# Editing a nanobody against YwnH

The target was the putative bacterial phosphinothricin acetyltransferase YwnH.

Target sequence: MTADTEPVSVEDRRQWFLNHSEKRPLYVKTDEDGNIYGWLSFETFYGRPAYNGTVEMSIYLNQDYRGKGLGSLFLQEAIDLAPSLGIRTLLAFIFGHNEASIRLFKKHGFETWGHLPRIAEMDGSRYDLDILGKEL

Starting nanobody, numbered sequentially along the chain: EVQLVESGGGLVQPGGSLRLSCTASGMSLPILLMGWYRQAPGNQRELAATIFYNGATLYADSVKGRFTISRDKNTVYLQMNSLKPEDTAVYYCHLILGDSSIYGENYWGQGTQVTVSS

Folding the sequences together gives this model.
Amino acid sequence: MTADTEPVSVEDRRQWFLNHSEKRPLYVKTDEDGNIYGWLSFETFYGRPAYNGTVEMSIYLNQDYRGKGLGSLFLQEAIDLAPSLGIRTLLAFIFGHNEASIRLFKKHGFETWGHLPRIAEMDGSRYDLDILGKEL
Amino acid sequence: EVQLVESGGGLVQPGGSLRLSCTASGMSLPILLMGWYRQAPGNQRELAATIFYNGATLYADSVKGRFTISRDKNTVYLQMNSLKPEDTAVYYCHLILGDSSIYGENYWGQGTQVTVSS
Repeated sequence: MTADTEPVSVEDRRQWFLNHSEKRPLYVKTDEDGNIYGWLSFETFYGRPAYNGTVEMSIYLNQDYRGKGLGSLFLQEAIDLAPSLGIRTLLAFIFGHNEASIRLFKKHGFETWGHLPRIAEMDGSRYDLDILGKEL
Repeated sequence: EVQLVESGGGLVQPGGSLRLSCTASGMSLPILLMGWYRQAPGNQRELAATIFYNGATLYADSVKGRFTISRDKNTVYLQMNSLKPEDTAVYYCHLILGDSSIYGENYWGQGTQVTVSS
């Protein structure tokens, strides 16, 4: 079930997509031509009942939308939506070299809660992971 | 550097099938989605199918029930069944890289021609 309070327009087309349950949605944003330009997801953290109020949040915005303040607006939209889904704690798992994203999350009240060296491996290379957290 | 290697296009009769594949390499951020867009002559590029990092899929209405997208690690596949002349287009592999961050990286393949003609 999706809630789309905005009509499809020439400039902005929102398409809702639910994954797992209504409490852990994946929302997809498309432009007027149907191209995906962003999304927001809330994923279960750790999968144990004690953590039901805590989620991993993932946000994407196409790089062509940089410099227009849309990243900050989209992140704030996600933060504002989370309590209605029963979420009390947001976690963002951001690669340590993604400095721009880390700065943006910190601007919105996230703090570094953890640093996991070299735990990600992609295409033969190892990467650090920062865990940024925010209590709602 | 990120590279996308596409294959599987060709000429087929209406009602036939083709399977496209695209393999991504050279990434420094995780794959958030892989998919296929298509562009017919005189038209704008449009989404055909996409598969997200968590396995969720999104299809254009015009291909639902006929196309199936799947992914195995860094390779995305598009199984195209019951092909129609209107499926004739250049199909572009699409890749978005990112983490929980906001600004991901958007990449396109060079395209592979699919022609459905009797």

Every structure and outcome here was computed, and none was confirmed by experiment.

## Candidate 1: G104T

Gly104, in the binder's CDR3, only grazed the target's Tyr60, Leu61 and Gln63. Replacing it with threonine was predicted to be neutral, so the starting design remained the template. Thr104 rested against Tyr60 and hydrogen-bonded to the Leu61 backbone, but the binder's Ile102 lost contact with target Phe105, perhaps cancelling the gain.

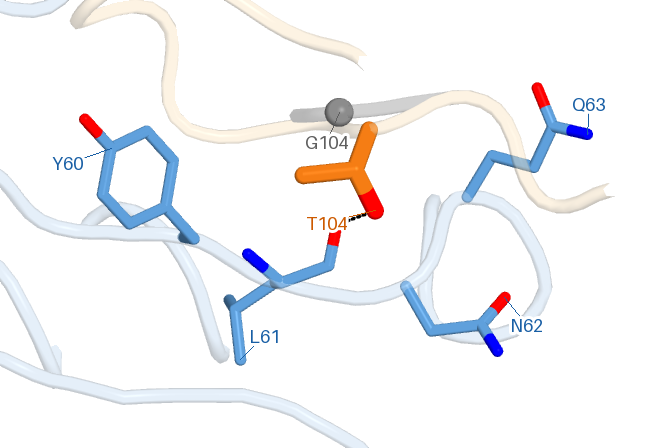
G104T beside Tyr60, Leu61 and Gln63, with the old side chain gray, the new one orange and target residues blue. In every panel, a dashed line is a polar contact in that particular model; the discussion ignores those that don't recur across predictions.

## Candidate 2: G104T and E105T

The same edit was paired with threonine at neighbouring Glu105, which had little contact with target Gln63. The pair came out ahead in the prediction and became the template. Thr104 leaned on Tyr60 and made backbone-to-backbone hydrogen bonds with Leu61 and Gln63, while Thr105 stayed peripheral. Threonine favors extended backbones, so the two may have helped CDR3 line up along the target's strand.

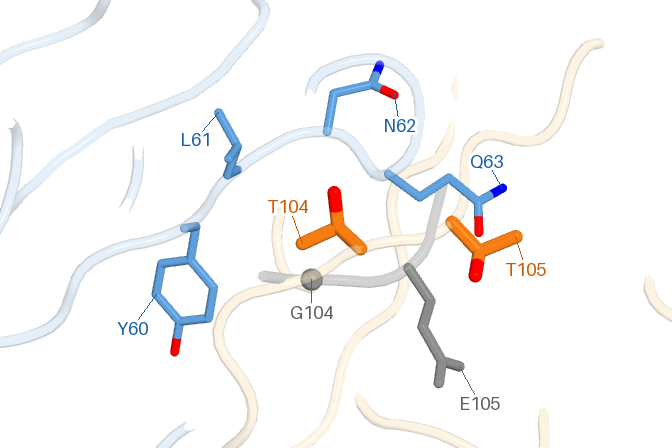
G104T and E105T near target Tyr60, Leu61 and Gln63.

## Candidate 3: N54S and Y103W

The binder's Asn54, in CDR2, brushed target Asn19, His20, Leu26 and Glu43, while its Tyr103 lay against Leu61 and Arg66. Computed binding held level, and the template stayed. Ser54 hardly engaged the target, but the larger Trp103 also reached Asn62, Gln63, Tyr65 and Gly71. Losses elsewhere, including the hydrogen bond from binder Tyr53 to Glu43, may have offset that.

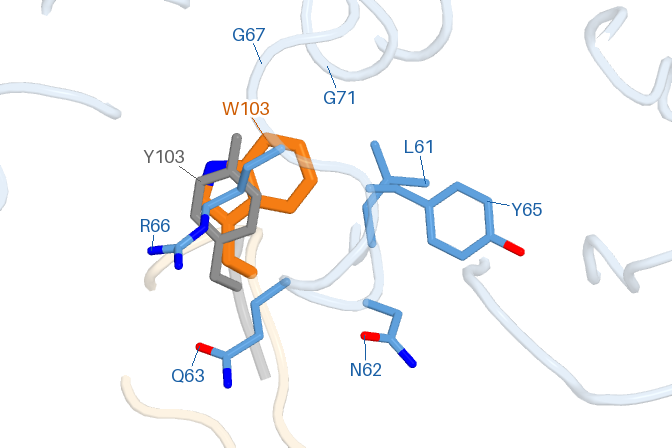
Y103W among target Leu61, Gln63, Tyr65 and Arg66.

## Candidate 4: S100G

Ser100 in CDR3 hydrogen-bonded to the backbone of target Phe95. With glycine there, computed binding went up, and the edit joined the template. Gly100 bonded to target Asn98 through its own backbone. Glycine can adopt angles that strain other residues, which may have let the loop settle more comfortably.

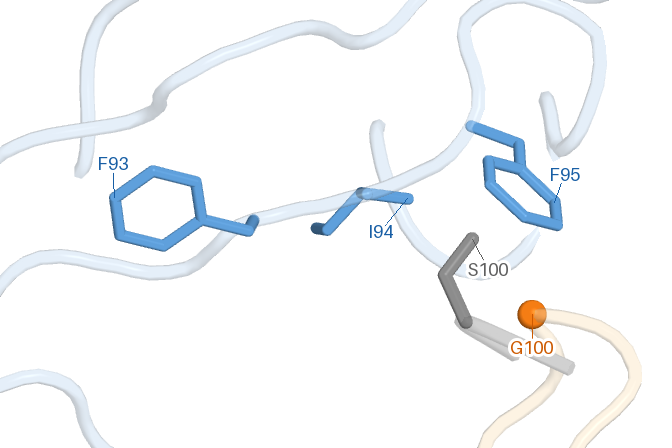
S100G next to target Phe93, Ile94 and Phe95.

## Candidate 5: S101T

The binder's Ser101 only skimmed Tyr60, Asn98 and the target's own Ser101. Threonine was predicted to be deleterious and was dropped. It gained contact with Asn98, so the contacts did not explain the decline, though a branched side chain might have constrained the loop.

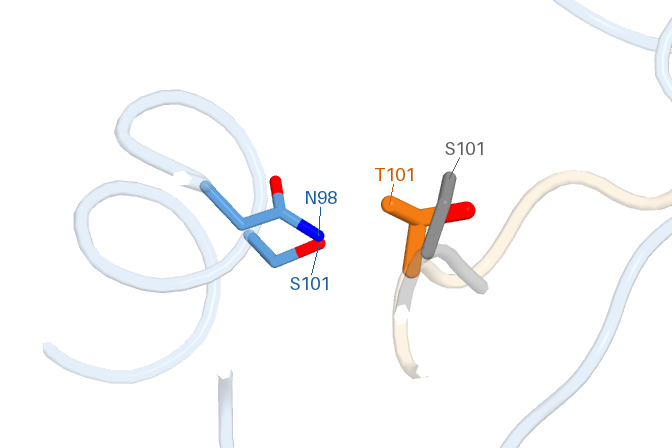
The binder's S101T near target Asn98 and Ser101.

## Candidate 6: L33F and I96M

Leu33 in CDR1 and Ile96 in CDR3 both pressed against target Trp39. This candidate came out far behind in the prediction and was discarded. Its placement on the target was too uncertain to assign contacts. Crowding around Trp39 was a plausible cause, but neither edit could be blamed individually.

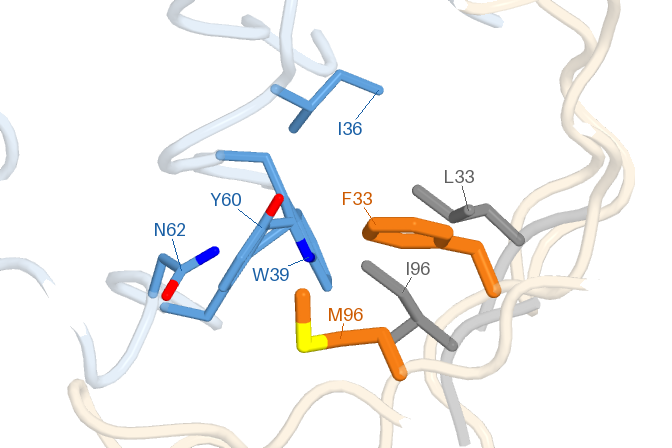
L33F and I96M with target Ile36, Trp39 and Tyr60.

## Candidate 7: L29G and A56K

Leu29 in CDR1 sat against target Met122, and Ala56 in CDR2 lightly touched Leu26. Together the edits were predicted to be beneficial, giving a new template. Lys56 reached the backbone of target Arg24 with a hydrogen bond. Gly29 largely left Met122, but binder Pro30 took over that contact, and binder Asn54 bonded to Glu43. Either rearrangement could have contributed.

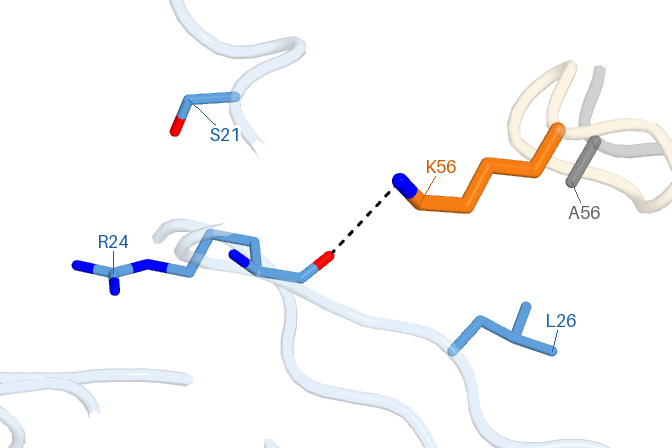
A56K beside target Ser21, Arg24 and Leu26.

## Candidate 8: G100S and T104G

Two CDR3 positions reverted: Gly100, whose backbone bonded to target Asn98, and Thr104, which lay on Tyr60 and paired with the Leu61 and Gln63 backbones. Computed binding went down sharply, and the template was kept. Those hydrogen bonds survived and Ser100 touched Phe95, but Gly104 gave up Tyr60, while binder Ile96 shifted from Trp39 to Tyr60. The loop seemed to have reseated less favorably.

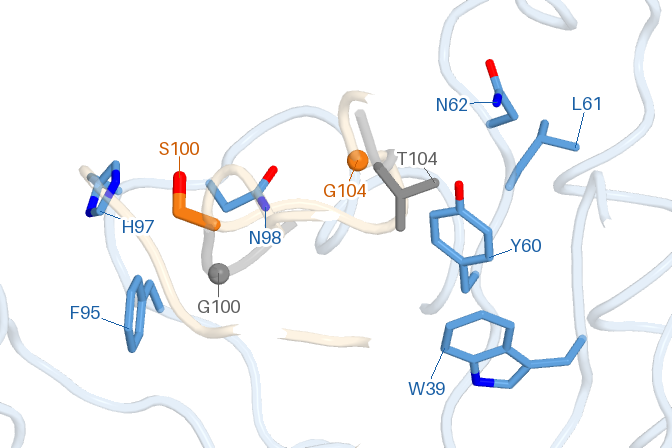
T104G and G100S with target Trp39, Tyr60, Phe95 and Asn98.

## Candidate 9: G100S

Here only Gly100, with its backbone bond to target Asn98, returned to serine. The candidate fell far behind in the prediction and was set aside. Ser100 scarcely reached Asn98, and CDR2 lost contacts with target Ser41 and Val28. This edit alone was enough for a large loss, supporting the idea that the loop needed glycine's flexibility or small size.

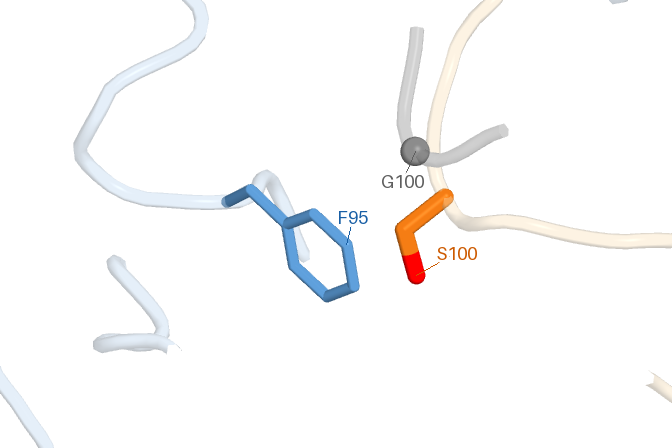
G100S beside target Phe95.

## Candidate 10: Y103F and T104G

The binder's Tyr103 rested on target Leu61, Gln63 and Arg66, while Thr104 contacted Tyr60 and bonded to the Leu61 and Gln63 backbones. The pair was predicted to be deleterious and was not kept. Phe103 preserved all three contacts, whereas Gly104 lost Tyr60 and the Leu61 bond, and binder Ile96 again left Trp39. That made position 104 the likelier cause.

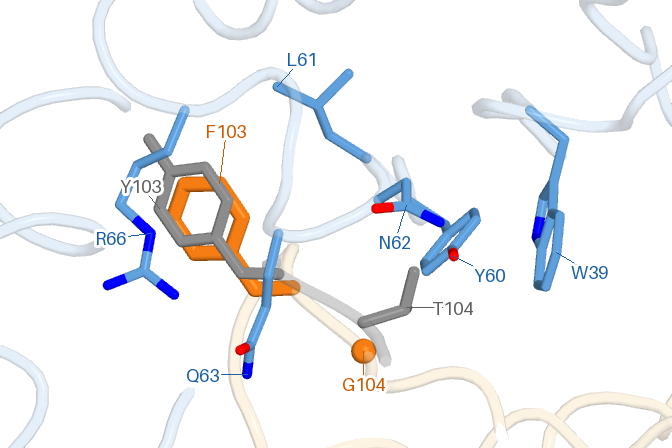
Y103F and T104G near target Tyr60, Leu61, Gln63 and Arg66.

## Candidate 11: K56A and T105E

The binder's Lys56 hydrogen-bonded to the target's Arg24 backbone, and Thr105 to Gln63. Reverting both left computed binding about the same, so the template retained them. Ala56 touched Phe17 instead, and Glu105 lay against Gln63. Neither polar bond appeared essential, although both residues had arrived in beneficial pairs.

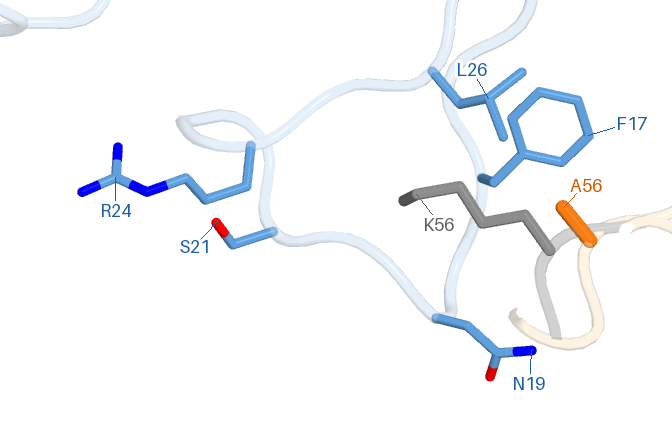
K56A with target Phe17, Arg24 and Leu26.

## Candidate 12: L32D

Leu32 in CDR1 nestled against target Trp39 and Tyr60. Aspartate sent computed binding down steeply and was rejected. Asp32 still met Trp39 but lost Tyr60. Shielding a charged group from water is costly, which probably made it a poor partner for these aromatic rings.

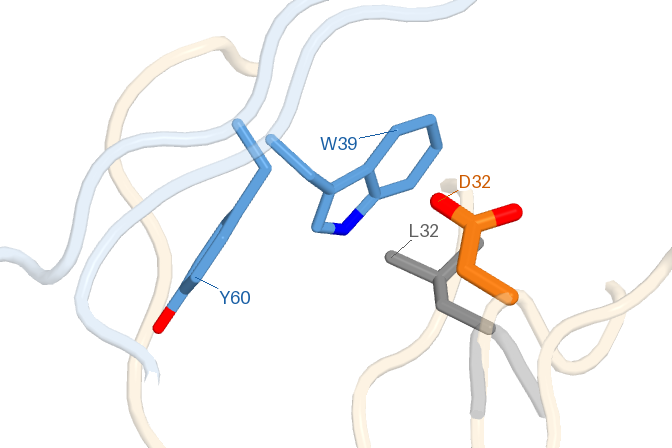
L32D against target Trp39 and Tyr60.

## Candidate 13: Y53F and Y103F

Tyr53 in CDR2 hydrogen-bonded to target Ser41 and Glu43, and Tyr103 in CDR3 lay across Leu61, Gln63 and Arg66. Removing both hydroxyls was predicted to be neutral, leaving the template unchanged. Phe53 lost its hydrogen bonds but stayed against Glu43, and Phe103 kept its partners. The rings may have mattered more, though a new backbone bond between binder Gly100 and target Phe95 could have compensated.

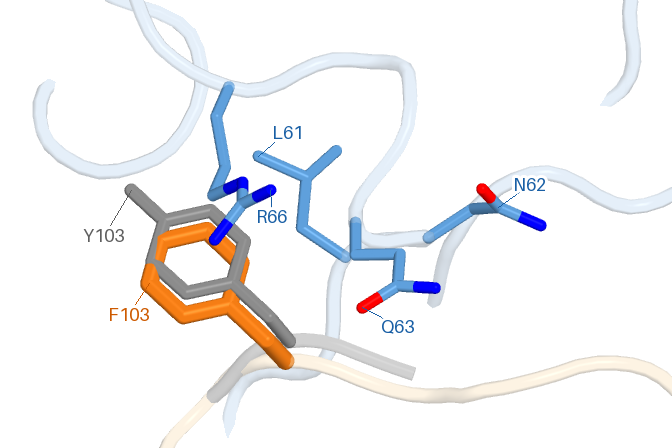
Y103F alongside target Leu61, Gln63 and Arg66.

## Candidate 14: Y103N and T104I

These edits replaced the binder's Tyr103 ring, which covered target Leu61, Gln63 and Arg66, and Thr104, which sat on Tyr60. The candidate came out behind in the prediction and was dropped. Ile104 kept the backbone pairing and spread across Trp39, Tyr60, Leu61 and Asn62. Asn103 hydrogen-bonded to Arg66 but abandoned Leu61 and Gln63. Losing the ring was a plausible cost, though the edits were not separated.

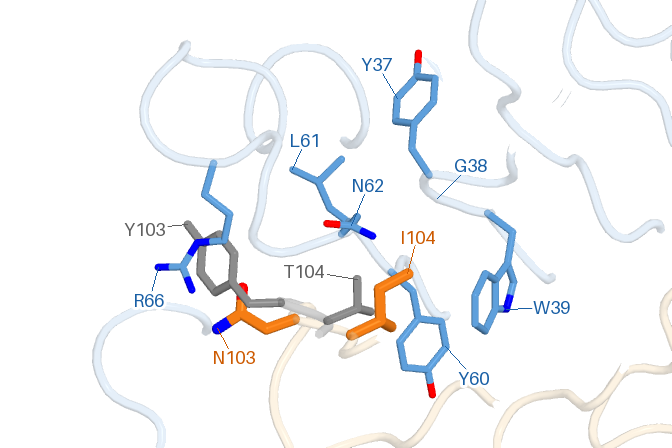
T104I and Y103N with target Trp39, Tyr60, Leu61 and Arg66.

## Candidate 15: Y103F

The binder's Tyr103, still against target Leu61, Gln63 and Arg66, now changed on its own. Computed binding hardly moved, and the template kept tyrosine. Phe103 made the same contacts, suggesting that the hydroxyl was dispensable and that T104G drove the loss in candidate 10.

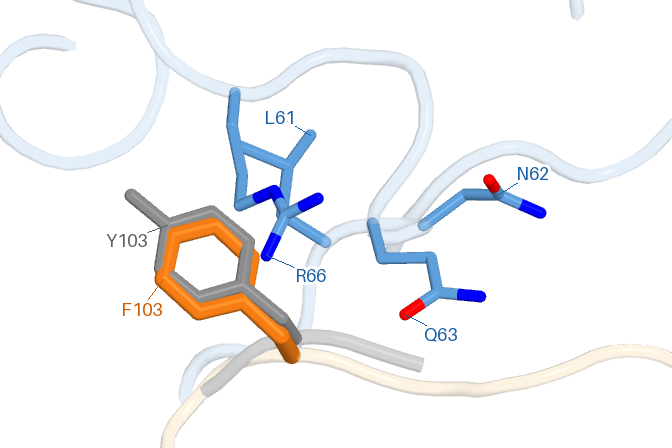
Y103F near target Leu61, Asn62, Gln63 and Arg66.

## Candidate 16: G29F

Gly29 in CDR1 made only glancing contact with target Met122. Phenylalanine came out level in the prediction and was not adopted. Its ring settled on Met122, while binder Tyr53 lost its packing against Glu43. With such different sizes tolerated, position 29 seemed to carry little of the interface.

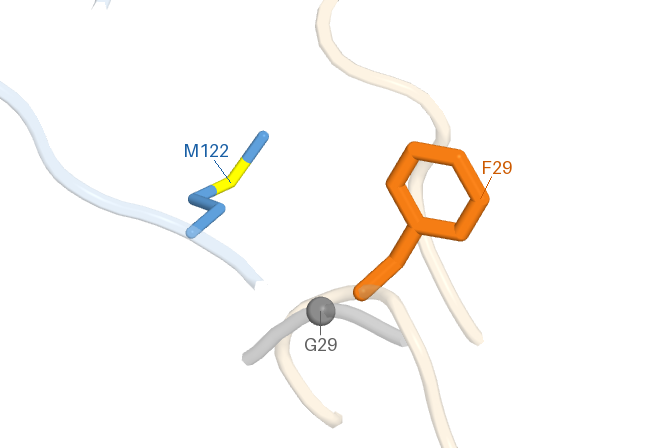
G29F beside target Met122.

## Candidate 17: L33A

Leu33 in CDR1 leaned on target Trp39. Trimming it to alanine was predicted to be beneficial, and this became the template. Ala33 had no consistent contact with the target, so contacts alone did not explain the gain. Relief of crowding near Trp39 was one possibility, consistent with the poor result of the pair that included Phe33.

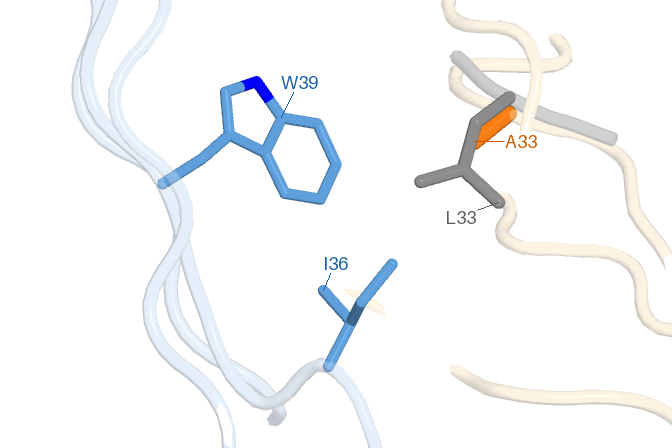
L33A near target Ile36 and Trp39.

## Candidate 18: L32V

The binder's Leu32, resting on target Trp39 and Tyr60, was shortened to valine. Computed binding went down, and leucine stayed. Val32 still touched both rings but probably filled the space less well. Together with the aspartate result, this suggested that both reach and hydrophobicity mattered.

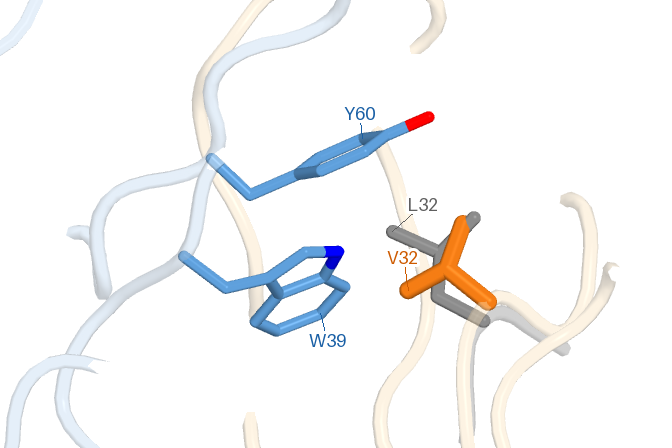
L32V against target Trp39 and Tyr60.

## The final design

Candidate 17 was the best overall and came out far ahead of the start in the prediction, with a confidently modelled interface. It carried L29G, L33A, A56K, S100G, G104T and E105T.

Final sequence: EVQLVESGGGLVQPGGSLRLSCTASGMSGPILAMGWYRQAPGNQRELAATIFYNGKTLYADSVKGRFTISRDKNTVYLQMNSLKPEDTAVYYCHLILGDGSIYTTNYWGQGTQVTVSS

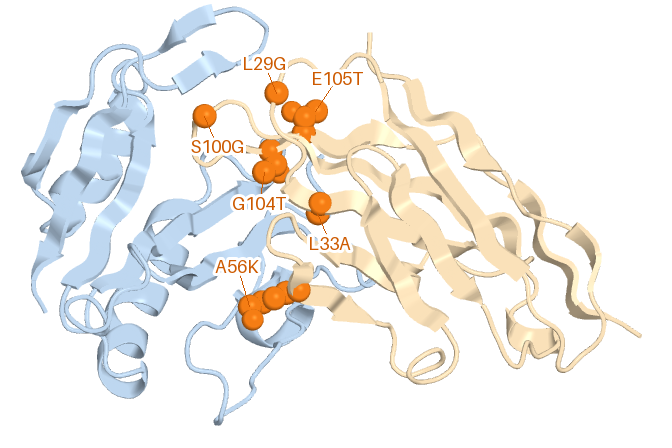
The final complex, with the target pale blue, the binder pale orange and side chains that differ from the start as orange spheres.

## What this target wants from a binder

The predictions favored a close, uncharged fit around target Trp39 and Tyr60, supplied by binder Leu32, Ile96 and Thr104, with a small alanine at position 33. In CDR3 they favored glycine at 100, serine over threonine at 101 and an aromatic ring at 103 facing Leu61, Gln63 and Arg66. The backbones of Ile102 and Thr104 paired with target Leu61, and Thr104 also with Gln63.

CDR2 completed the modelled interface. Its Phe52, never edited, covered target Leu26, Val28 and Trp39, while Tyr53 and Asn54 bonded to Glu43 and Lys56 formed a salt bridge with Glu22. These polar residues appeared replaceable, as did those at 29 and 105.

The predictions argued against aspartate or valine at 32, serine at 100, a return to glycine at 104, and the pairs L33F with I96M and Y103N with T104I.